# Editing a minibinder against ferredoxin

An arginine stands on one helix of our target, a ferredoxin from Pseudomonadota, offering both a charged tip and a long, greasy stem. Nearby lie two leucines, two phenylalanines and a glycine-rich loop. Facing this site is a helical minibinder of 89 residues.

Target sequence: MIQVTFITNGGKTVQAPPDSNLLRVSLREHGGIPFKCGGGLCGTCKCKVEQGRENTDAVKAKEKRHLSAEELEAGYRMACQTFVKGDVSVSW

Starting binder: HLHIYNLFLKFKKKMRKLLKKKKKKKMKKLIKKFMKMMKKKSKELYKMLKLNMKVMLMMIEEGEEKMPEMIELNMDIMETKIKQWMARN

Structure prediction before any mutation:
């Protein structure tokens, strides 16, 4: 099990299996990450990985349509496109 | 409103079965049938769910990597939206 911390939701910390989809964890545990499409089309699920960026999967081409190079460098990801292998903390 | 939620649960169960068997054509038919049924039951709820159903159709047609997980994500989103709609009404 890995830990996911939702900083913007009062630091709520939950457990999830490795390789979980970040938005799915948020939905299951009431983490609070915004959502609409779940498919990388709308940009609504943008979040910043504050800690544990090395524990996230590679940035997808779909994400680059909604995130600038500066945002990607700062740790922003589309939660619906992000899979996590270890502990992370996120804000939005 | 409980009847709409139960219809969604039946849809979800059928989708999971077809997803295991990788029957893409049948999954698309099921999604389109569910879309038509939802439009008849509530235009407001159809409007809320329309995007997620279209996203699932696109992922099936385009062969999205990790398609099973992404289909499940969209069904989870739909379930959450249905529950939020029920709470408001």
């Amino acid at each position: 099990m890995i830990q996911v911390t939702f900083i913007t939701n009062g630091g709520k910390t939950v457990q999830a299996p490795p390789d979980s989809n970040l938005l799915r964890v948020s939905l299951r545990e009431h983490g609070g990450i915004p959502f609409k499409c779940g498919g990388g089309l709308c940009g609504t699920c943008k979040c910043k990985v504050e800690q544990g960026r090395e524990n996230t999967d590679a940035v997808k081409a779909k994400e680059k349509r909604h995130l600038s190079a500066e945002e990607l460098e700062a740790g922003y990801r589309m939660a619906c496109q992000t899979f996590v292998k270890g502990d992370v903390s996120v804000s939005w | 409103h409980l009847h709409i939620y139960n219809l969604f649960l039946k849809f979800k169960k059928k989708m999971r079965k077809l997803l295991k068997k990788k029957k893409k054509k049948k999954m698309k038919k099921l999604i389109k049938k569910f879309m038509k049924m939802m439009k008849k039951k509530s235009k407001e709820l159809y409007k809320m769910l329309k995007l997620n159903m279209k996203v699932m159709l696109m992922m099936i047609e385009e062969g999205e990597e990790k398609m099973p997980e992404m289909i499940e994500l969209n069904m989870d989103i739909m379930e959450t939206k249905i529950k939020q709609w029920m709470a408001r009404n």

Every structure and binding outcome here is predicted by a model, with nothing measured in an assay. Each mutant is made from, and compared with, the best design so far, called the incumbent. Edits always belong to the binder.

## E72Q

For E72Q, the predicted verdict is neutral. On the binder's fourth helix, Glu72 only grazes the target's Arg24, while glutamine forms a hydrogen bond to it. Trading a negative charge for that bond seems an even exchange, and the starting design remains the incumbent.

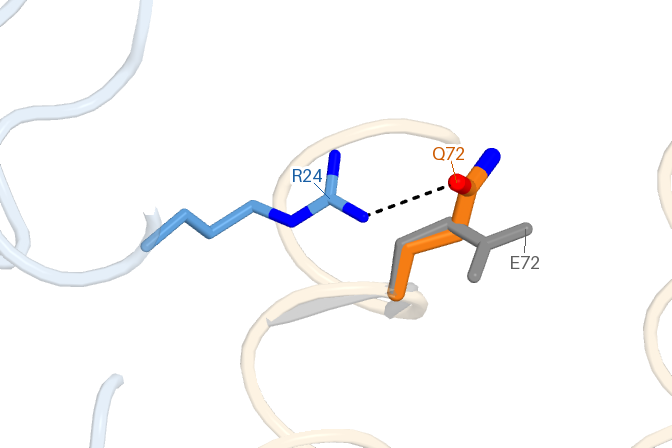
E72Q beside the target's Arg24, with the old side chain in gray, the new one in orange and the target in blue. Dashes in these pictures mark polar contacts in a single prediction; the discussion ignores those that don't recur across predictions.

## E64P and M70Q

With E64P and M70Q applied, predicted binding is maintained. Proline in the binder's loop gives up a salt bridge to the target's Lys62, but the binder's Glu62 takes it over. On helix 4, a loosely touching methionine becomes a glutamine that hydrogen-bonds to the target's Gln81 and Cys80 backbone. The new bonds bring no net advantage, so neither edit is kept.

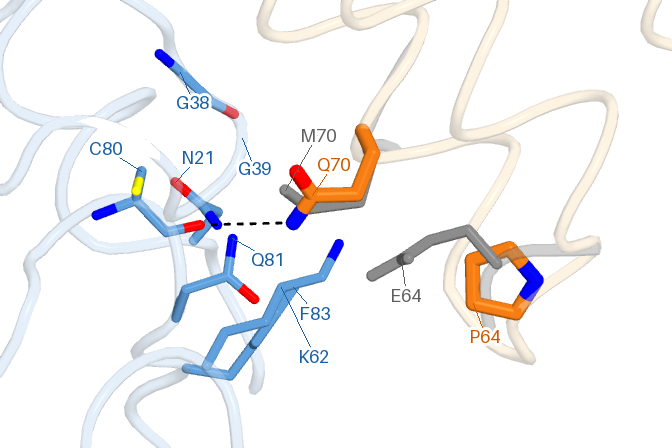
M70Q and E64P, with target residues including Lys62, Cys80 and Gln81.

## L73I and I77L

A note on L73I with I77L: predicted binding goes down. Leu73, on binder helix 4, nestles among the target's Leu23, Arg24, Gly38 and Cys80. Isoleucine, which branches closer to the backbone, exchanges Leu23 and Cys80 for Asn21. Binder Leu77 adds the target's Leu27, while binder Thr80 loses the target's Phe35. Both edits swap isomers, so shape is the likely issue. The incumbent stays.

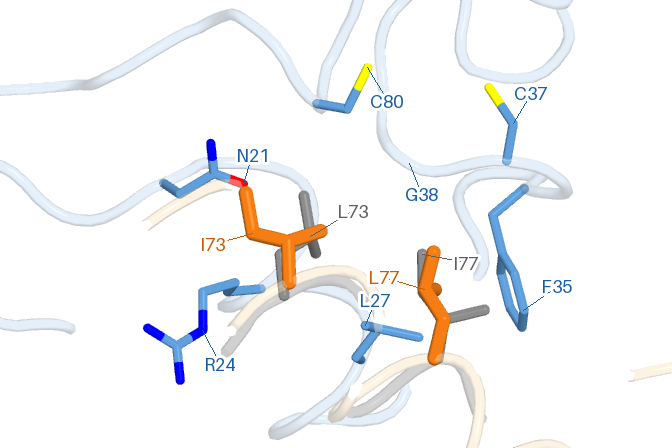
L73I and I77L, with target residues including Arg24, Leu27 and Phe35.

## L73E and K81L

Here L73E and K81L sharply lower predicted binding, and the model cannot place the binder reliably. Glutamate would put a charge in Leu73's largely nonpolar seat. Further along helix 4, leucine cannot make Lys81's side-chain hydrogen bond to the backbone of the target's Lys36. Either could hurt, and both are dropped.

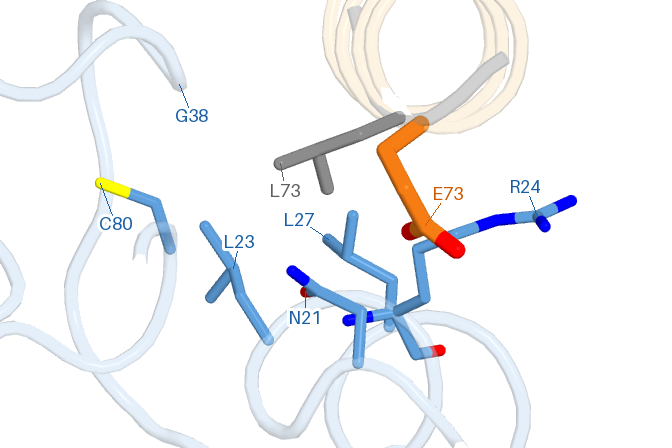
L73E laid onto the earlier design's pose, near the target's Leu23, Arg24, Gly38 and Cys80.

## L51F and E64H

In this model, L51F and E64H appear to leave the binder worse at binding. Leu51 on binder helix 3 rests against the target's Lys36 and Cys37, whereas phenylalanine only brushes Cys37. The neighboring binder Asn52 loses its bonds to their backbone, perhaps displaced by the ring. Histidine also forfeits the salt bridge to the target's Lys62. Contacts gained elsewhere do not rescue the mutant.

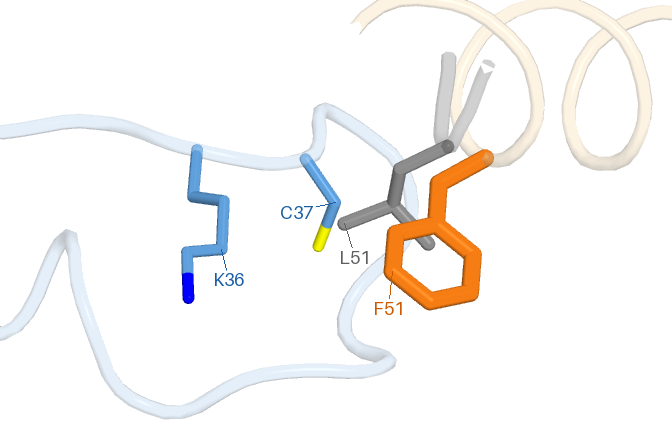
L51F beside the target's Lys36 and Cys37.

## K66A and L73W

K66A and L73W are expected to leave the binder holding on far less tightly, and are discarded. No trustworthy pose emerges, so any explanation is tentative. Alanine removes the long loop side chain that lies on the target's Phe83, and tryptophan is probably too bulky for Leu73's place.

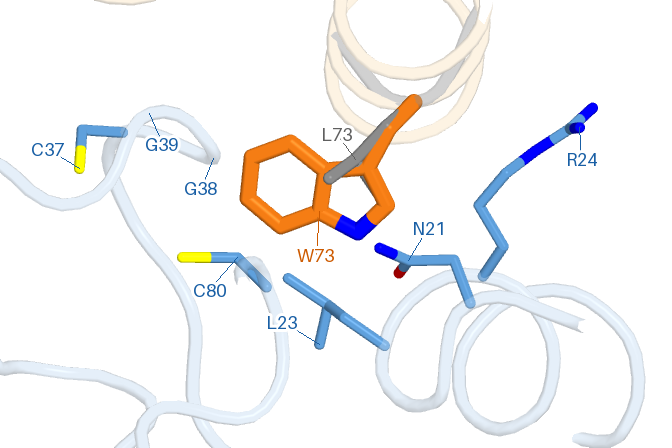
L73W laid onto the earlier design's pose, near the target's Leu23, Arg24, Gly38 and Cys80.

## K66R

For K66R, the predicted verdict is a gain. Like lysine, arginine in this binder loop lies against the target's Phe83, but it also forms a salt bridge with the target's Asp19. Its longer reach and flat, charged end plausibly suit a ring with an acid beside it. Binder Glu72 gains a salt bridge to the target's Arg24 as well. This mutant becomes the incumbent.

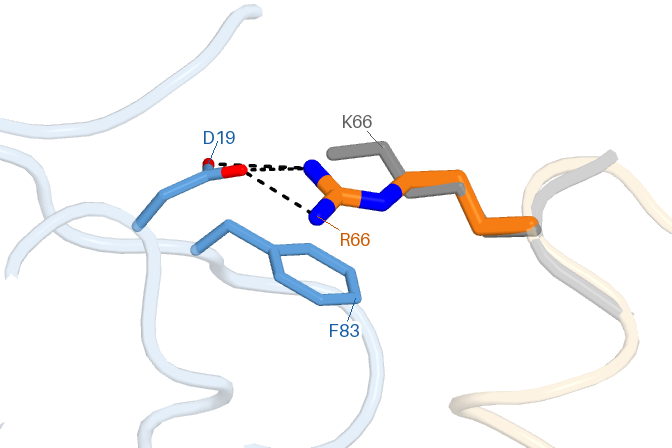
K66R with the target's Asp19 and Phe83.

## N52M

With N52M applied, predicted binding is reduced. Asn52 on binder helix 3 hydrogen-bonds to the backbone of the target's Lys36 and Cys37. Methionine has no side-chain donor and merely skims them, which suggests that this stretch wants a polar partner. Packing shifts elsewhere, and binder Lys81 also loses its bond to that loop. The edit is dropped.

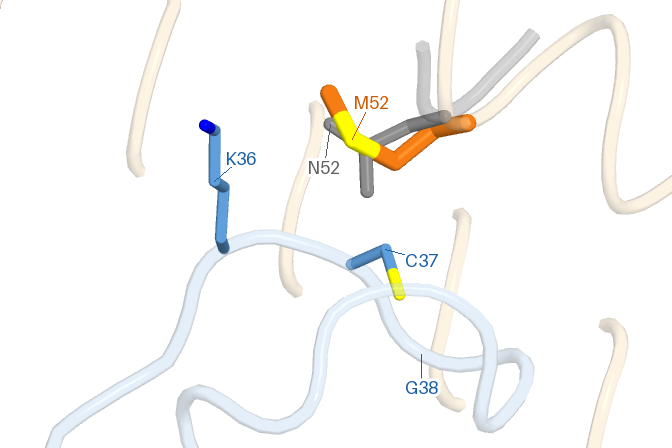
N52M with the target's Lys36, Cys37 and Gly38.

## V55I and E65W

A note on V55I with E65W: modelled binding goes down. Both turn glancing contacts into real packing, with Ile55 on binder helix 3 against the target's Cys37, Gly39 and Leu41, and Trp65 in the binder's loop against the target's Lys60. The contacts do not explain the loss, and the incumbent stands.

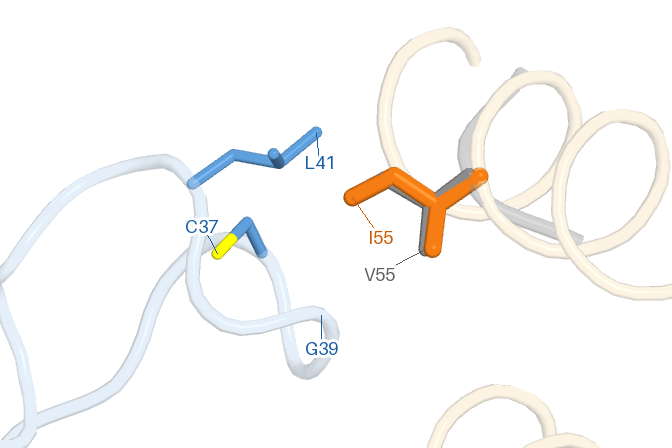
V55I with the target's Cys37, Gly39 and Leu41.

## R16I and E72M

Here R16I and E72M keep predicted binding steady. Isoleucine on binder helix 1 removes a positive charge near the target's Arg24, while methionine on helix 4 gives up packing and a salt bridge with that same arginine. The lost repulsion and lost attraction may cancel. Neither edit is carried forward.

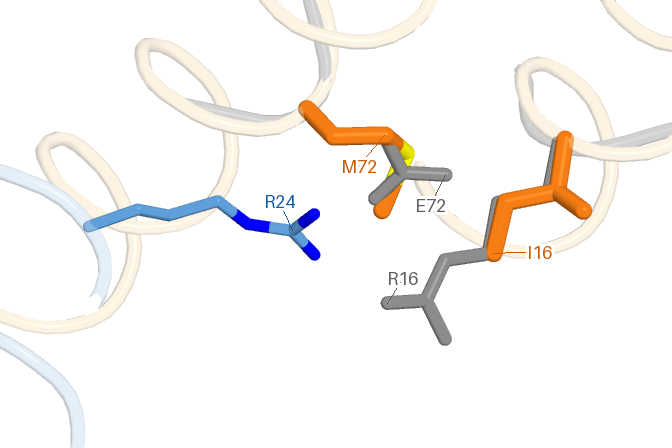
E72M and R16I around the target's Arg24.

## N52Q and N74Q

In this model, N52Q and N74Q appear to leave the binder better at binding. Each keeps its amide and grows by one carbon. Gln52 retains the backbone bonds to the target's Lys36 and Cys37. On helix 4, Gln74 bonds to the backbone of both Cys37 and Gly38, where asparagine reaches only Gly38.

That added reach may help, although the edits are not tested apart. Binder Thr80 loses its packing on the target's Phe35 and binder Lys81 its backbone bond, yet this mutant is the new incumbent.

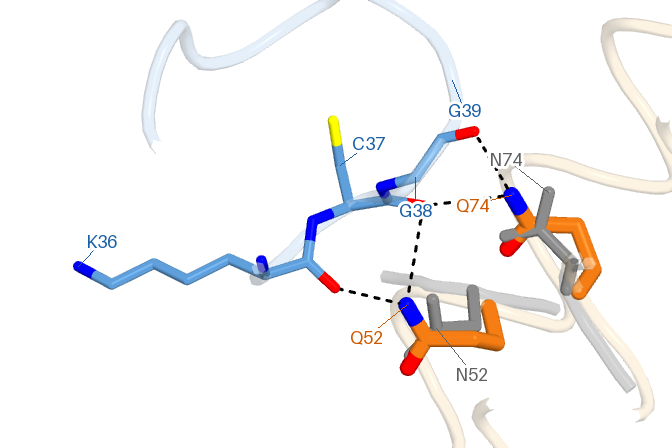
N74Q and N52Q along the target's Lys36, Cys37, Gly38 and Gly39.

## L73Y and T80I

L73Y and T80I are expected to leave the binder attached far less tightly. Tyrosine reaches the target's Leu27 but lets go of its Cys80, while isoleucine, also on helix 4, firms up a faint contact with Leu27. The ring may be unable to settle where leucine does. Both edits are dropped.

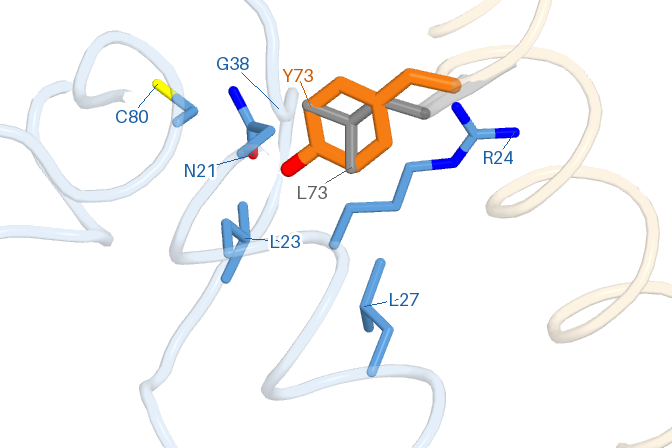
L73Y with target residues including Leu23, Leu27 and Cys80.

## L73F and D76N

For L73F with D76N, the predicted verdict is a loss. Phenylalanine likewise trades the target's Cys80 for Leu27. Neutralizing Asp76 on binder helix 4 removes a salt bridge to the target's Arg24, and binder Glu72 loses its own. Binder Val55 packs more closely on the glycine-rich loop, but the incumbent holds.

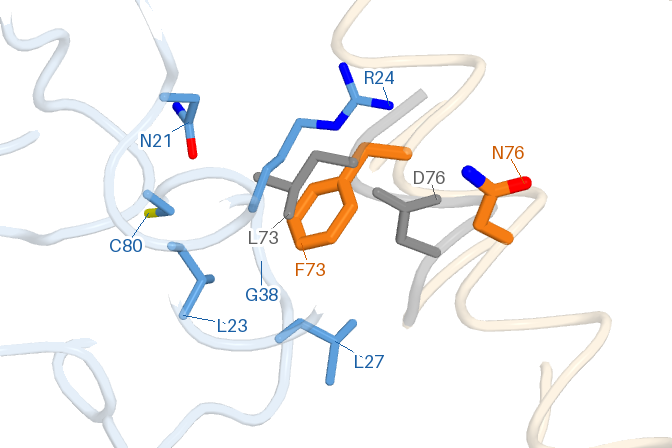
L73F and D76N with target residues including Arg24, Leu27 and Cys80.

## L73F

With L73F applied alone, predicted binding is greatly reduced. The ring picks up the target's Leu27 but loses Gly38 and Cys80. Binder Met70 comes off the target's Phe83, and binder Glu72 loses its salt bridge, as though the extra bulk shifts helix 4. This edit is thus enough to do harm, and is rejected. Why it fares less badly alongside D76N is unclear.

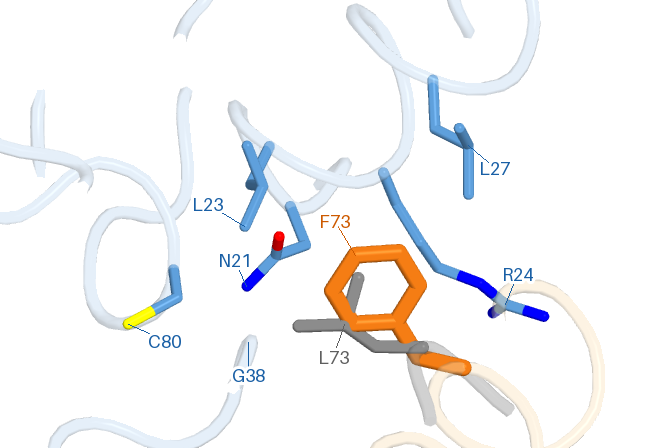
L73F with target residues including Leu27, Gly38 and Cys80.

## R66V and K81Q

A note on R66V with K81Q: predicted binding goes down steeply. Short, uncharged valine holds neither Asp19 nor Phe83 on the target, and nearby binder Glu64 loses its bridge to the target's Lys62. The edit at 81 gives up only a faint touch on the target's Lys36, so R66V is the likelier cause, though it is not isolated. Neither is kept.

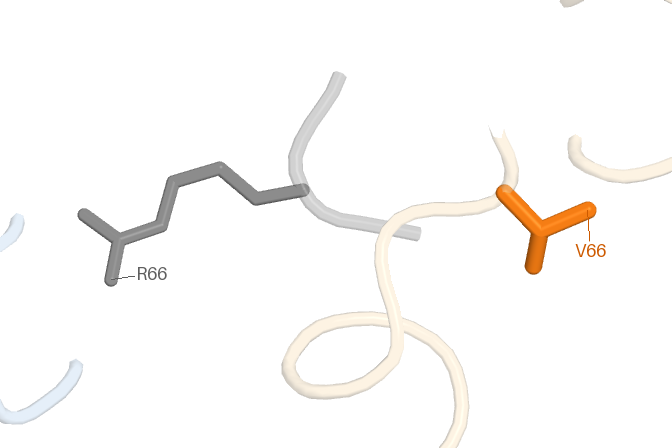
R66V, with the old binder laid onto the new pose and no target residue close enough to draw.

## L51N and T80K

Here L51N and T80K lower predicted binding. Polar asparagine keeps just a trace of leucine's packing on the target's Lys36 and Cys37. Lysine exchanges threonine's light touch on the target's Leu27 for packing on Phe35. As with L51F, looser packing at 51 accompanies a loss, but a second edit again clouds the cause. The incumbent stays.

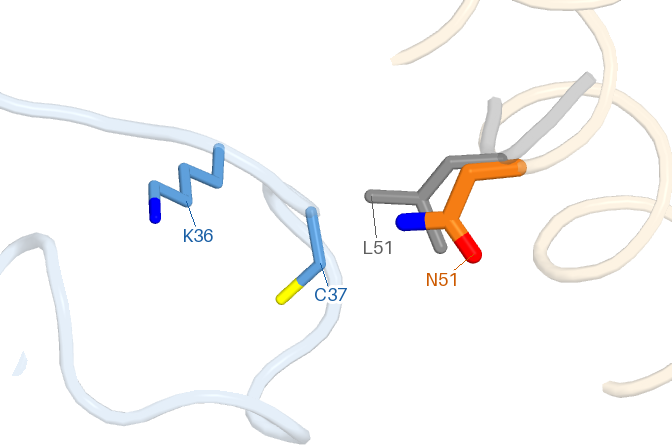
L51N beside the target's Lys36 and Cys37.

## E69D and T80Y

In this model, E69D and T80Y appear to improve binding. On binder helix 4, the shorter aspartate keeps glutamate's contact with the target's Phe83. Tyrosine spans the target's Leu27 and Phe35, where threonine hardly reaches Leu27. Covering that nonpolar patch is a plausible source of the gain, though E69D may contribute. Both edits enter the incumbent.

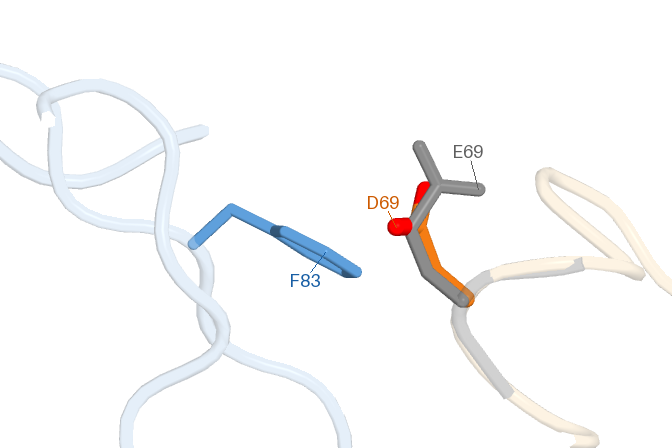
E69D beside the target's Phe83.

## E64R and L73K

E64R and L73K are expected to leave the binder gripping far less tightly. Reversing the loop's charge at 64 ends the salt bridge with the target's Lys62. Lysine at 73 keeps much of leucine's packing and even bonds to the backbone of the target's Gly38, but it brings a positive charge beside Arg24, probably at a cost. Binder Tyr80 also slips off the target's Leu27. The mutant is set aside.

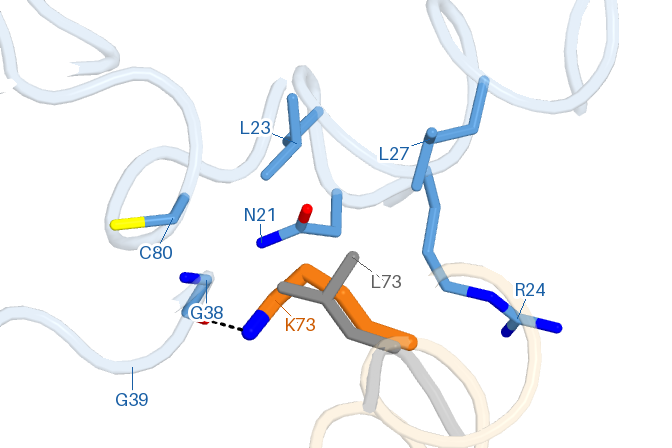
L73K with target residues including Leu23, Arg24, Gly38 and Cys80.

## V55A and L73T

For V55A with L73T, the predicted verdict is a large loss. Small, polar threonine keeps only the target's Arg24 among leucine's partners, probably leaving the space underfilled. Alanine thins helix 3's already faint contact with the target loop, and binder Tyr80 again loses the target's Leu27. Neither edit is kept.

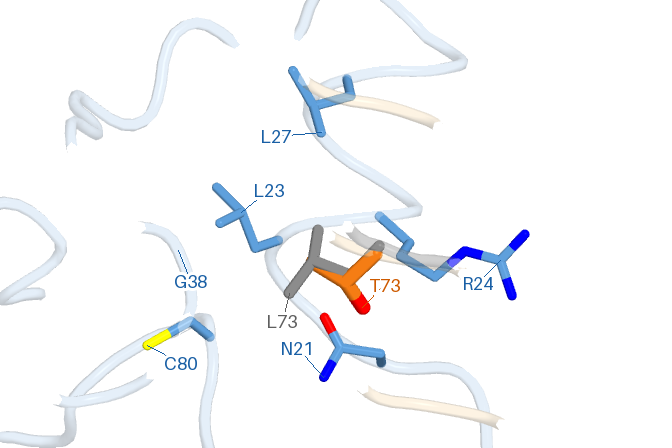
L73T with target residues including Leu23, Arg24, Gly38 and Cys80.

## What this target wants

The best design carries N52Q, K66R, E69D, N74Q and T80Y. It is predicted to bind far better than the start, with a confidently modelled interface.

Final binder: HLHIYNLFLKFKKKMRKLLKKKKKKKMKKLIKKFMKMMKKKSKELYKMLKLQMKVMLMMIEEGEERMPDMIELQMDIMEYKIKQWMARN

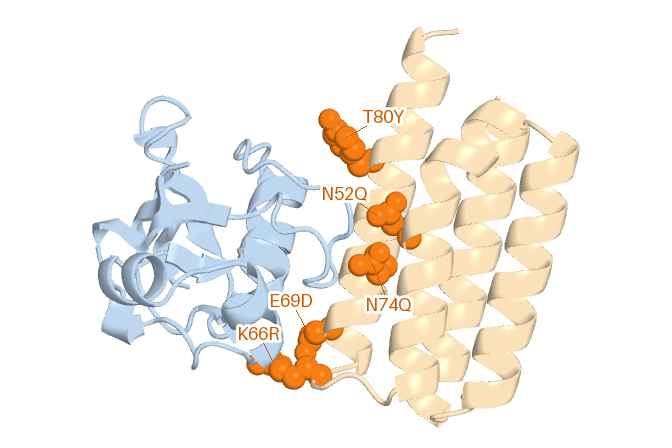
The final complex, with the target in pale blue, the binder in pale orange and side chains that differ from the start as orange spheres.

Above all, the predictions favor leucine at binder position 73, seated among the target's Leu23, Arg24, Gly38 and Cys80. Every mutant with an aromatic, charged or beta-branched replacement fares worse, although only phenylalanine is tested alone.

Along the target's loop from Lys36 to Gly38, they favor amides that bond to the backbone, with glutamines at binder positions 52 and 74 the best pair tried. Leucine at 51 seems worth keeping beside them. At binder position 66 they favor arginine, which engages both Asp19 and Phe83 on the target. Tyrosine at 80, covering the target's Leu27 and Phe35, is favored together with aspartate at 69.

Binder acids at 64, 72 and 76 pair with the target's Lys62 and Arg24, but none is shown to be essential. The predictions argue more clearly against reshaping position 73, removing the amide at 52 or shortening the side chain at 66, and added bulk at 55 and 65 together is disfavored despite its extra contacts.